Q: Which residue stands out at this site?

A: A phenylalanine in a target loop, touched by all three helices of a 66-residue minibinder. The target is a VPLPA-CTERM protein sorting domain-containing protein from Oxalobacteraceae. All structures and binding changes here are computed predictions, not observations.

Q: Here is the target: MKKLFCAALLAASFASAAQAEVYNFSYTFGGNGLVIDGSMNGTLHGDLLDDISDVKINFNGNAFSGTLYQAAWNEQTNNWDNTLGAVVSTNAAKNNFVFVDASEPANFHNNYFYFTNNSSIGSEVFAVSYSRGDIALDNPANAHGGWSLAVSPVPEPAGGAMLLAGLGLMGVLARRRRM

And the starting binder: SRLEEILAALREAKEASAEELRRASSIFQRIGLAAKVYKTVVKKVGVEDEREKRLTFKLVAEALEQ

Backbone model:
């Protein structure tokens, strides 16, 4: 019944206030319209996610493979610093992160997505998929696309098989196969 | 030619980053360097076409691996 379904969604929303949840994120590049989307686990405190794990990223429909490594830009060293955790926020101006597919650490062909606003390399968003040849960069001359970071409406993605679901729940699951 | 402009800018940017390239031992240092070189070339040549951006990115990766 619709009332029971709505109550479950509301309960999940309330339950997420102090606990780790799955967050969905997206960014549309203003320069070429390519899209980053994905999910991560974290606990929201104010506008910052803490304890980030299980990061999944798709760029232009291509999933980054494996466990993604994370870092933040260190202004003192003028480089990405993996002793810093990624800073991910509902407020795009506070983002400072890179996530990278570490499948081949000894070369220049890794897939990555970074977002930073307070580094010596400037405010920018950059994504690269070497396997697809896709690249996108937003910089001060380009309008930023919409950064979106929001808790998943399903309490647990695997448990949501009955669904659901997500994301325009009545339409998303139907669209996924028929599209 | 446009390709000659890209390659010339790439040689210049790689040469300017030679010390950083020698020290780039971590994946994060490599990401930083590759993005820096790519942006330098794109800005200098004025690369705006998507096919040229993809070519430029590929050429940067190849040049830095050598």
């Amino acid at each position: 019944m619709k009332k029971l379904f709505c109550a479950a969604l509301l309960a999940a929303s309330f339950a997420s206030a102090a606990q780790a949840e799955v967050y969905n994120f997206s960014y549309t590049f203003g320069g070429n319209g390519l899209v980053i989307d994905g999910s991560m686990n974290g606990t929201l405190h104010g506008d910052l996610l803490d304890d980030i794990s299980d990061v999944k990223i798709n760029f232009n429909g291509n999933a980054f493979s494996g466990t993604l490594y994370q870092a933040a830009w260190n202004e003192q060293t003028n480089n990405w610093d993996n002793t810093l955790g990624a800073v991910v926020s509902t407020n795009a101006a506070k983002n400072n992160f890179v996530f990278v597919d570490a499948s081949e650490p000894a070369n220049f062909h890794n897939n990555y997505f970074y977002f930073t606003n307070n580094s010596s390399i400037g405010s920018e968003v950059f994504a690269v998929s070497y396997s697809r040849g896709d690249i996108a960069l937003d910089n001060p001359a380009n309008a930023h696309g919409g950064w979106s970071l929001a808790v998943s409406p399903v309490p647990e993605p695997a448990g949501g098989a009955m669904l659901l679901a997500g994301l325009g729940l009545m339409g998303v699951l139907a669209r996924r196969r028929r599209m | 030619s446009r390709l000659e402009e890209i390659l010339a800018a790439l040689r210049e940017a790689k040469e300017a980053s030679a010390e950083e390239l020698r020290r780039a031992s971590s994946i994060f240092q490599r990401i930083g360097l590759a993005a820096k070189v790519y942006k330098t070339v794109v800005k200098k040549v004025g690369v705006e076409d998507e096919r040229e951006k993809r070519l430029t990115f590929k050429l940067v990766a190849e040049a830095l691996e050598q």

How do they meet?

A: That phenylalanine is the target's Phe108. Beside it, binder helices 2 and 3 lie across largely hydrophobic target strands. Each mutant is compared with the working design, the best so far.

Q: How would you categorise I27M: affinity-enhancing, affinity-reducing or affinity-neutral?

A: Affinity-enhancing in the prediction, so it is kept. In helix 2, Met27 retains isoleucine's contacts with target Val100 and Ala102 but trades Asn110 for Tyr69. Its longer, flexible side chain may reach that ring more easily.

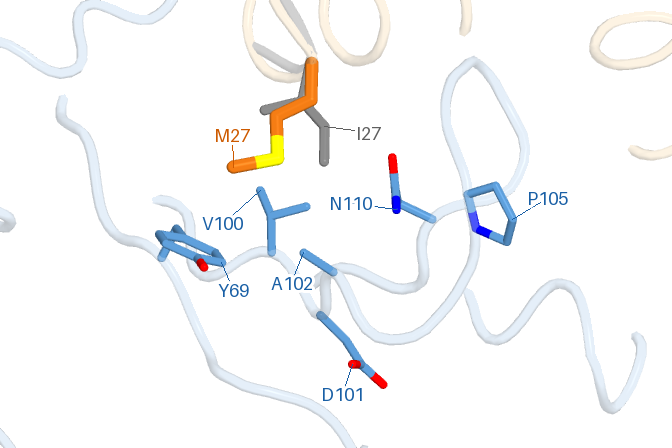
I27M, with the old side chain gray, the new one orange, and target residues including Tyr69, Val100 and Ala102 blue. Each close-up shows one of several predicted models, with close polar atoms joined by dashes; the text counts only contacts that most of the models share.

Q: True or false: K53E with R54N strengthens binding.

A: False; predicted binding gets weaker. In helix 3, Lys53 grazes target Ile135, whereas Glu53 has no lasting contact. Arg54 rests against target Gly133, whereas Asn54 only brushes Ile135. Losing positive charge near the target's Asp134 may hurt, though the substitutions cannot be separated.

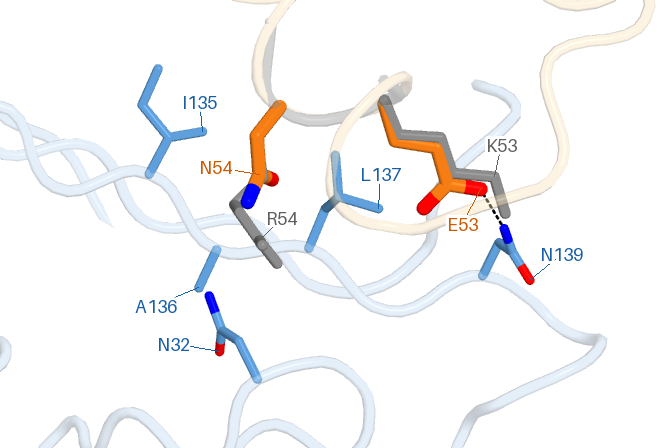
K53E and R54N near target Asn32, Ile135 and Leu137, with the old binder overlaid on the new pose.

Q: Should E65I be avoided?

A: Yes, modelled binding drops. At the end of helix 3, Glu65 lies along target Asn107, Phe108 and His109, hydrogen-bonding to the histidine. Isoleucine touches only His109 and cannot form that bond, which probably explains the loss.

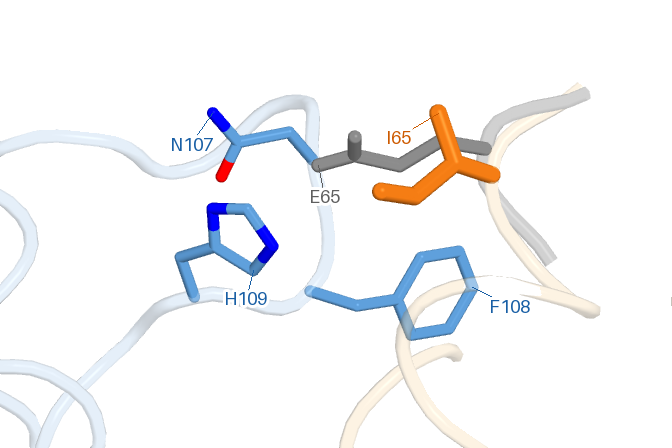
E65I beside target Asn107, Phe108 and His109.

Q: Which category fits E62D with L64S?

A: Strongly affinity-reducing, as computed. Both sit in helix 3. Asp62 gains hydrogen bonds to target His109 and Tyr130, where Glu62 only skims the tyrosine. Ser64 still meets target Phe108, but offers less nonpolar surface than leucine, and binder Leu21 and Glu65 lose that ring. Uncovering it may outweigh the new bonds.

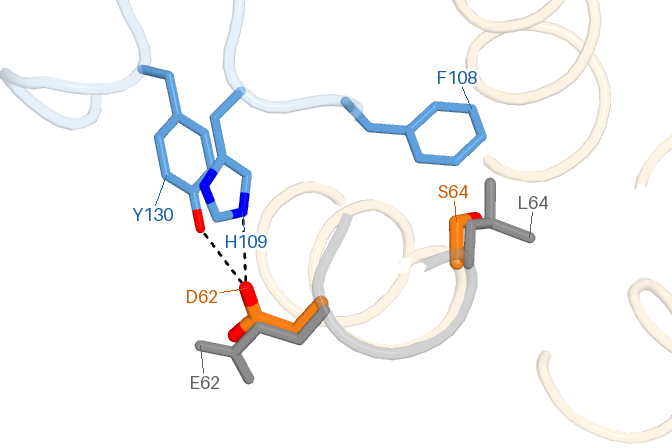
E62D and L64S with target Phe108, His109 and Tyr130.

Q: Is it true that F28M strengthens binding?

A: No; predicted binding gets much weaker. Phe28, in helix 2, nestles among target Tyr69, Gln70, Ala71, Trp80, Asn82, Val98 and Val100. Methionine touches the same residues, so the contacts alone do not explain the result. A rigid, flat ring plausibly fills this aromatic-lined pocket better.

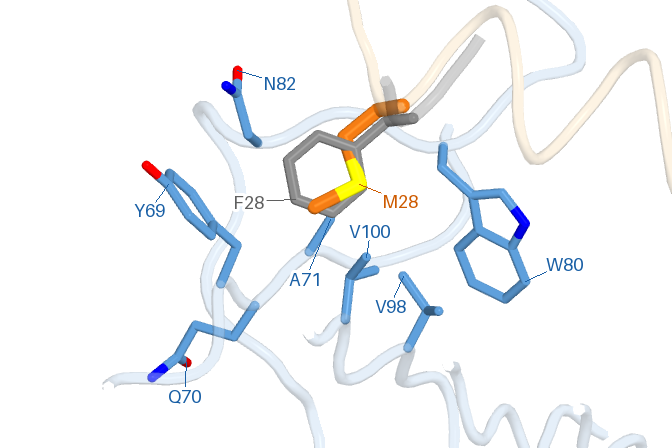
F28M among target residues including Tyr69, Trp80 and Val100.

Q: Is R30K one to avoid?

A: No, it boosts predicted binding and joins Met27 in the working design. In helix 2, Lys30 keeps arginine's contacts with target Asn107 and Phe108 and adds Ala106. Binder Leu33 also reaches Phe108, although Glu65 loses its hydrogen bond to target His109. The slimmer lysine may fit the loop more comfortably.

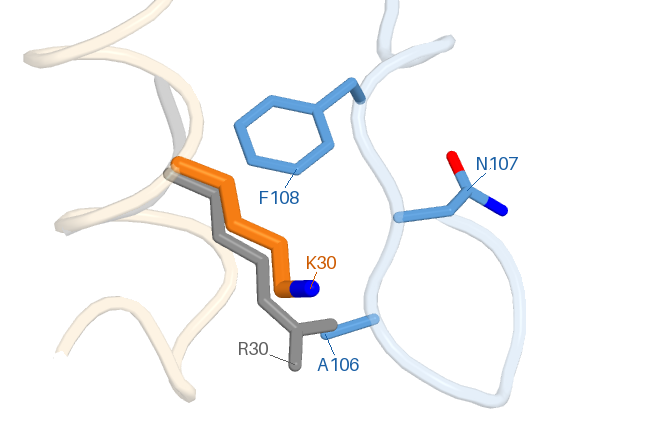
R30K against target Ala106, Asn107 and Phe108.

Q: How would you categorise A35D with Y38I?

A: Strongly affinity-reducing in the prediction, with no reliable placement of the binder, so the new contacts are unknown. In the working design's helix 2, Ala35 and Tyr38 both touch target Phe126, and Tyr38 also covers Ile135. Placing a charge on this hydrophobic patch while removing a ring is probably costly.

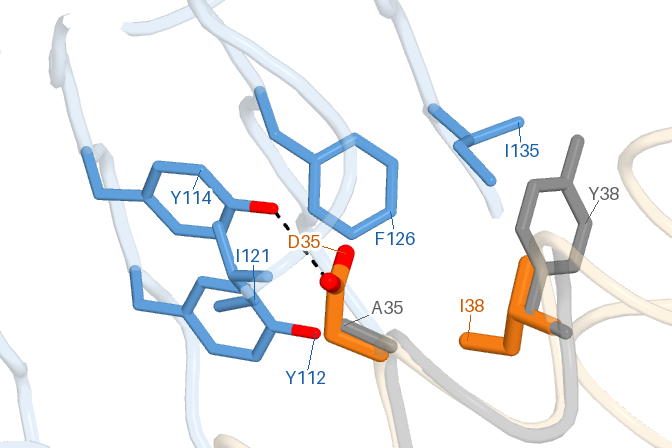
A35D and Y38I with target residues including Tyr114, Phe126 and Ile135.

Q: True or false: I31Y strengthens binding.

A: False; computed binding gets far weaker. Ile31, in helix 2, sits against target Val100, Asn110 and Tyr112. Tyrosine exchanges Asn110 for Phe108, while binder Met27 leaves target Tyr69 and Val100, and binder Leu21 leaves Phe108. The ring seems too bulky, displacing its neighbours.

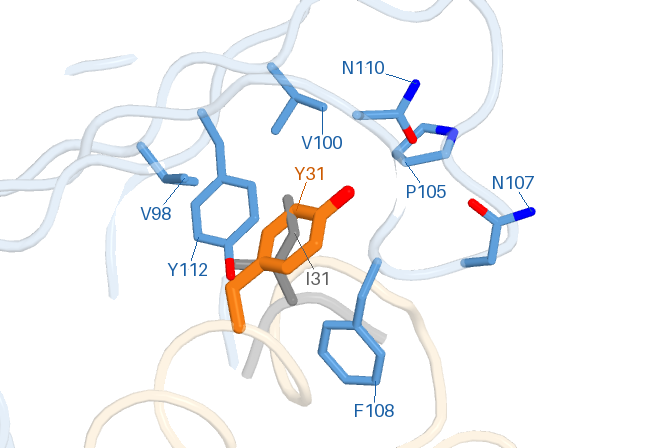
I31Y near target Val100, Phe108, Asn110 and Tyr112.

Q: Should M27I with I31V be avoided?

A: No, the pair boosts modelled binding, and both are carried forward. Ile27 holds methionine's contacts with target Tyr69, Val100 and Ala102 and adds Ala106. Val31 keeps target Val100 and Tyr112 but releases Asn110. Since methionine beats isoleucine at 27 when Ile31 is present, the smaller valine may be what helps the helix settle, though no mutant isolates it.

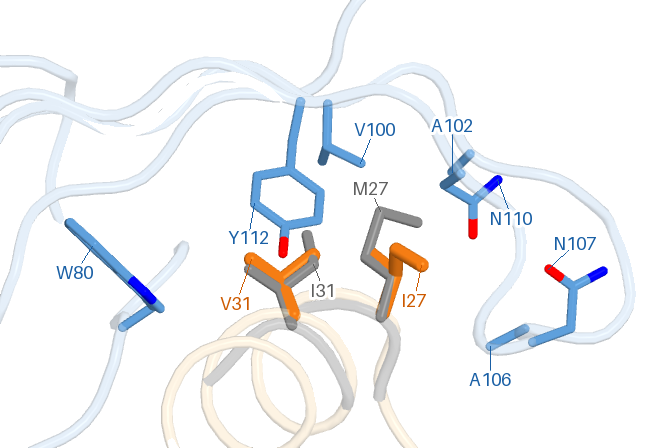
M27I and I31V with target residues including Val100, Ala102, Ala106 and Tyr112.

Q: Where does F28I with R54D fall: enhancing, reducing or neutral?

A: It is predicted to reduce affinity greatly. Ile28 loses phenylalanine's contacts with target Gln70, Asn82 and Val98, suggesting an underfilled pocket. Asp54 only skims target Gly133, where arginine rests, and Ile135, and it may be repelled by Asp134 between them. Either substitution could contribute.

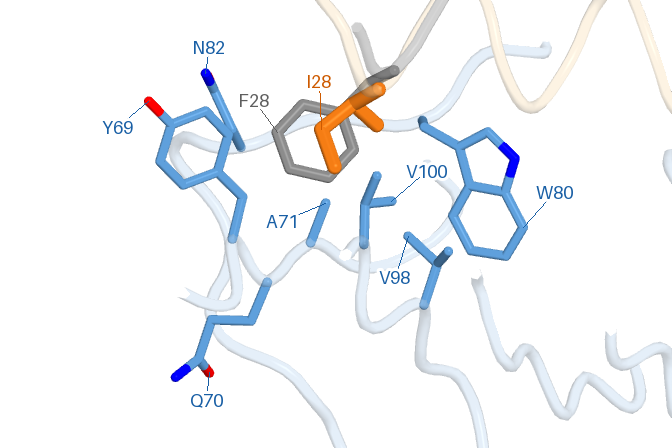
F28I among target residues including Tyr69, Gln70, Trp80, Asn82 and Val98.

Q: True or false: E5Q strengthens binding.

A: False; predicted binding is essentially unchanged, and Glu5 stays. Neither side chain makes a lasting target contact from this helix 1 position, so its charge appears to matter little.

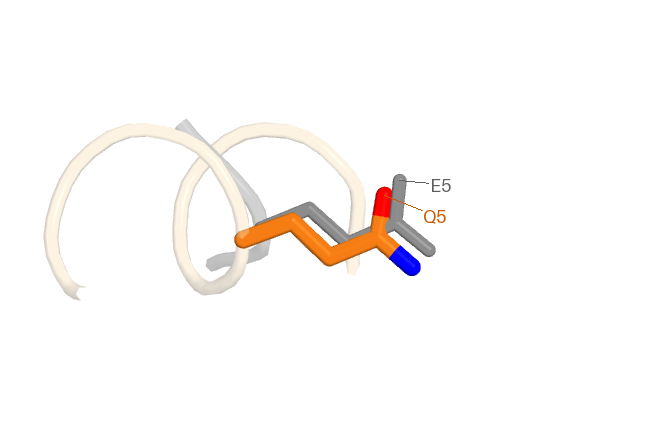
E5Q, with no target residue near enough to be drawn.

Q: Should K30L with V31Y be avoided?

A: Yes, modelled binding drops sharply. Leu30 keeps target Phe108 but loses lysine's contacts with Ala106 and Asn107. Tyr31 retains Val100 and Tyr112 on the target and adds Pro105, Phe108 and a hydrogen bond to Asn110. However, binder Leu21 and Leu33 come off Phe108, and Ile27 comes off Val100. As with I31Y, crowding is a likely cause.

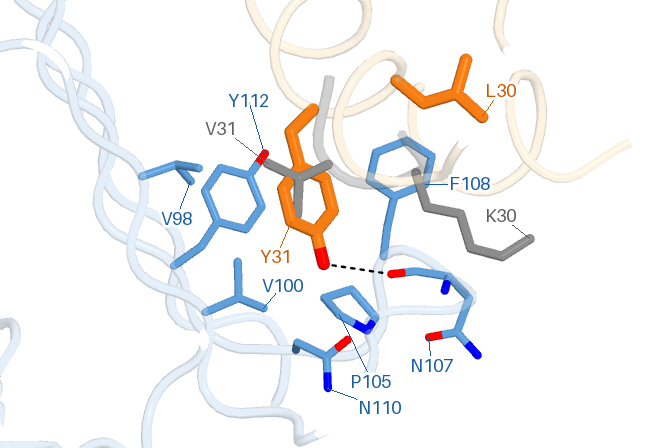
K30L and V31Y near target Val100, Pro105, Phe108, Asn110 and Tyr112.

Q: What category does K30E belong in?

A: Affinity-neutral by prediction, so Lys30 remains. Glutamate also touches target Ala106, Asn107 and Phe108, and hydrogen-bonds to the backbone of the latter two. Binder Glu65 loses its own bond to the Phe108 backbone and Arg54 leaves target Gly133, perhaps offsetting the gain. Positive charge seems unnecessary at 30.

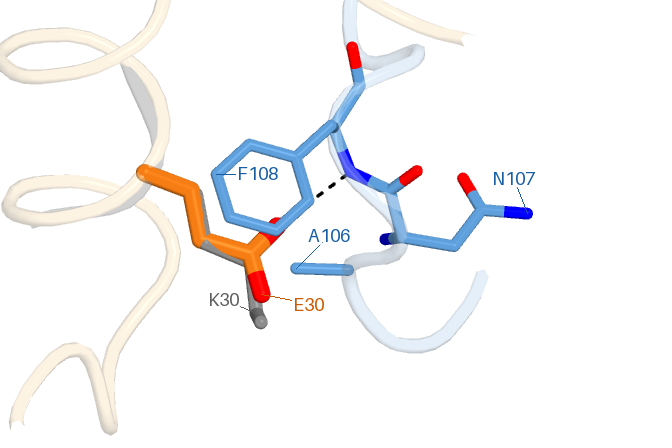
K30E beside target Ala106, Asn107 and Phe108.

Q: True or false: K39W with E50L strengthens binding.

A: False; binding is expected to be much weaker. In helix 2, Lys39 touches target Leu137 and forms a salt bridge with Glu124. Tryptophan forfeits that bridge, lying against target Ile121, Gly122 and Glu124 and hydrogen-bonding to the Ile121 backbone. In helix 3, Leu50 meets target Leu137 instead of hydrogen-bonding to target Asn32. Binder Ala35, Tyr38 and Arg54 also lose contacts, suggesting that the original polar pairings help position the helices.

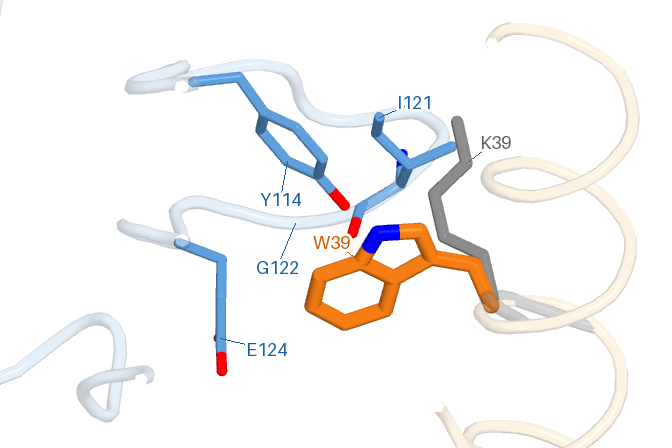
K39W near target Ile121, Gly122 and Glu124, with the old binder overlaid on the new pose.

Q: Should I27N with F57Y be avoided?

A: No, predicted binding improves, and both are kept. Asn27 gives up target Tyr69 and Val100, retains Ala102 and Ala106, and hydrogen-bonds to Asn110 and to Ser103's side chain and backbone. In helix 3, Tyr57 keeps phenylalanine's contacts with target Val128, Tyr130 and Ile135, adds Phe126 and Tyr112, and hydrogen-bonds to Tyr112. Both seem to satisfy polar groups bordering the hydrophobic surface, but neither can be credited alone.

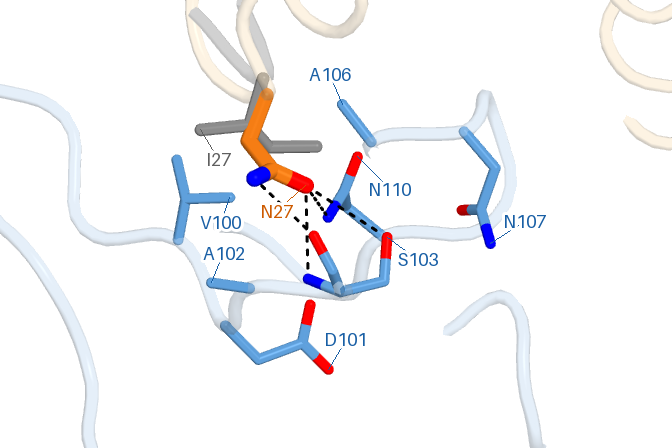
I27N with target residues including Ala102, Ser103, Ala106 and Asn110.

Q: Which design is best overall?

A: The one carrying I27N, R30K, I31V and F57Y relative to the start. Its predicted binding is far better than the starting binder's, and its interface is modelled with confidence.

Its sequence is: SRLEEILAALREAKEASAEELRRASSNFQKVGLAAKVYKTVVKKVGVEDEREKRLTYKLVAEALEQ

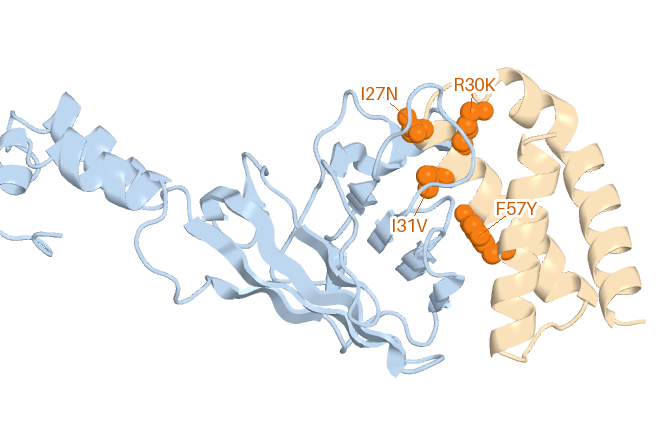
The final complex, with the target pale blue, the binder pale orange and side chains that differ from the start as orange spheres.

Q: What does this target want from a binder?

A: The predictions favor a hydrophobic centre: Phe28 in the pocket by target Trp80, a compact valine at 31, and Ala35 and Tyr38 over target Phe126. They also favor surrounding target Phe108 with the binder's Leu21, Leu33 and Leu64, with lysine or glutamate at 30.

Around that centre, they favor matched polar groups: Asn27 and Tyr57 together, Lys39 facing target Glu124, Glu50 facing target Asn32, Arg54 near target Gly133, and Glu65 along the Phe108 loop.

They argue against tyrosine at 31, methionine at 28 and isoleucine at 65. On the less direct evidence of paired substitutions, they also discourage isoleucine at 28, aspartate at 35, serine at 64, removing the positive charges at 53 and 54, and making 39 and 50 hydrophobic.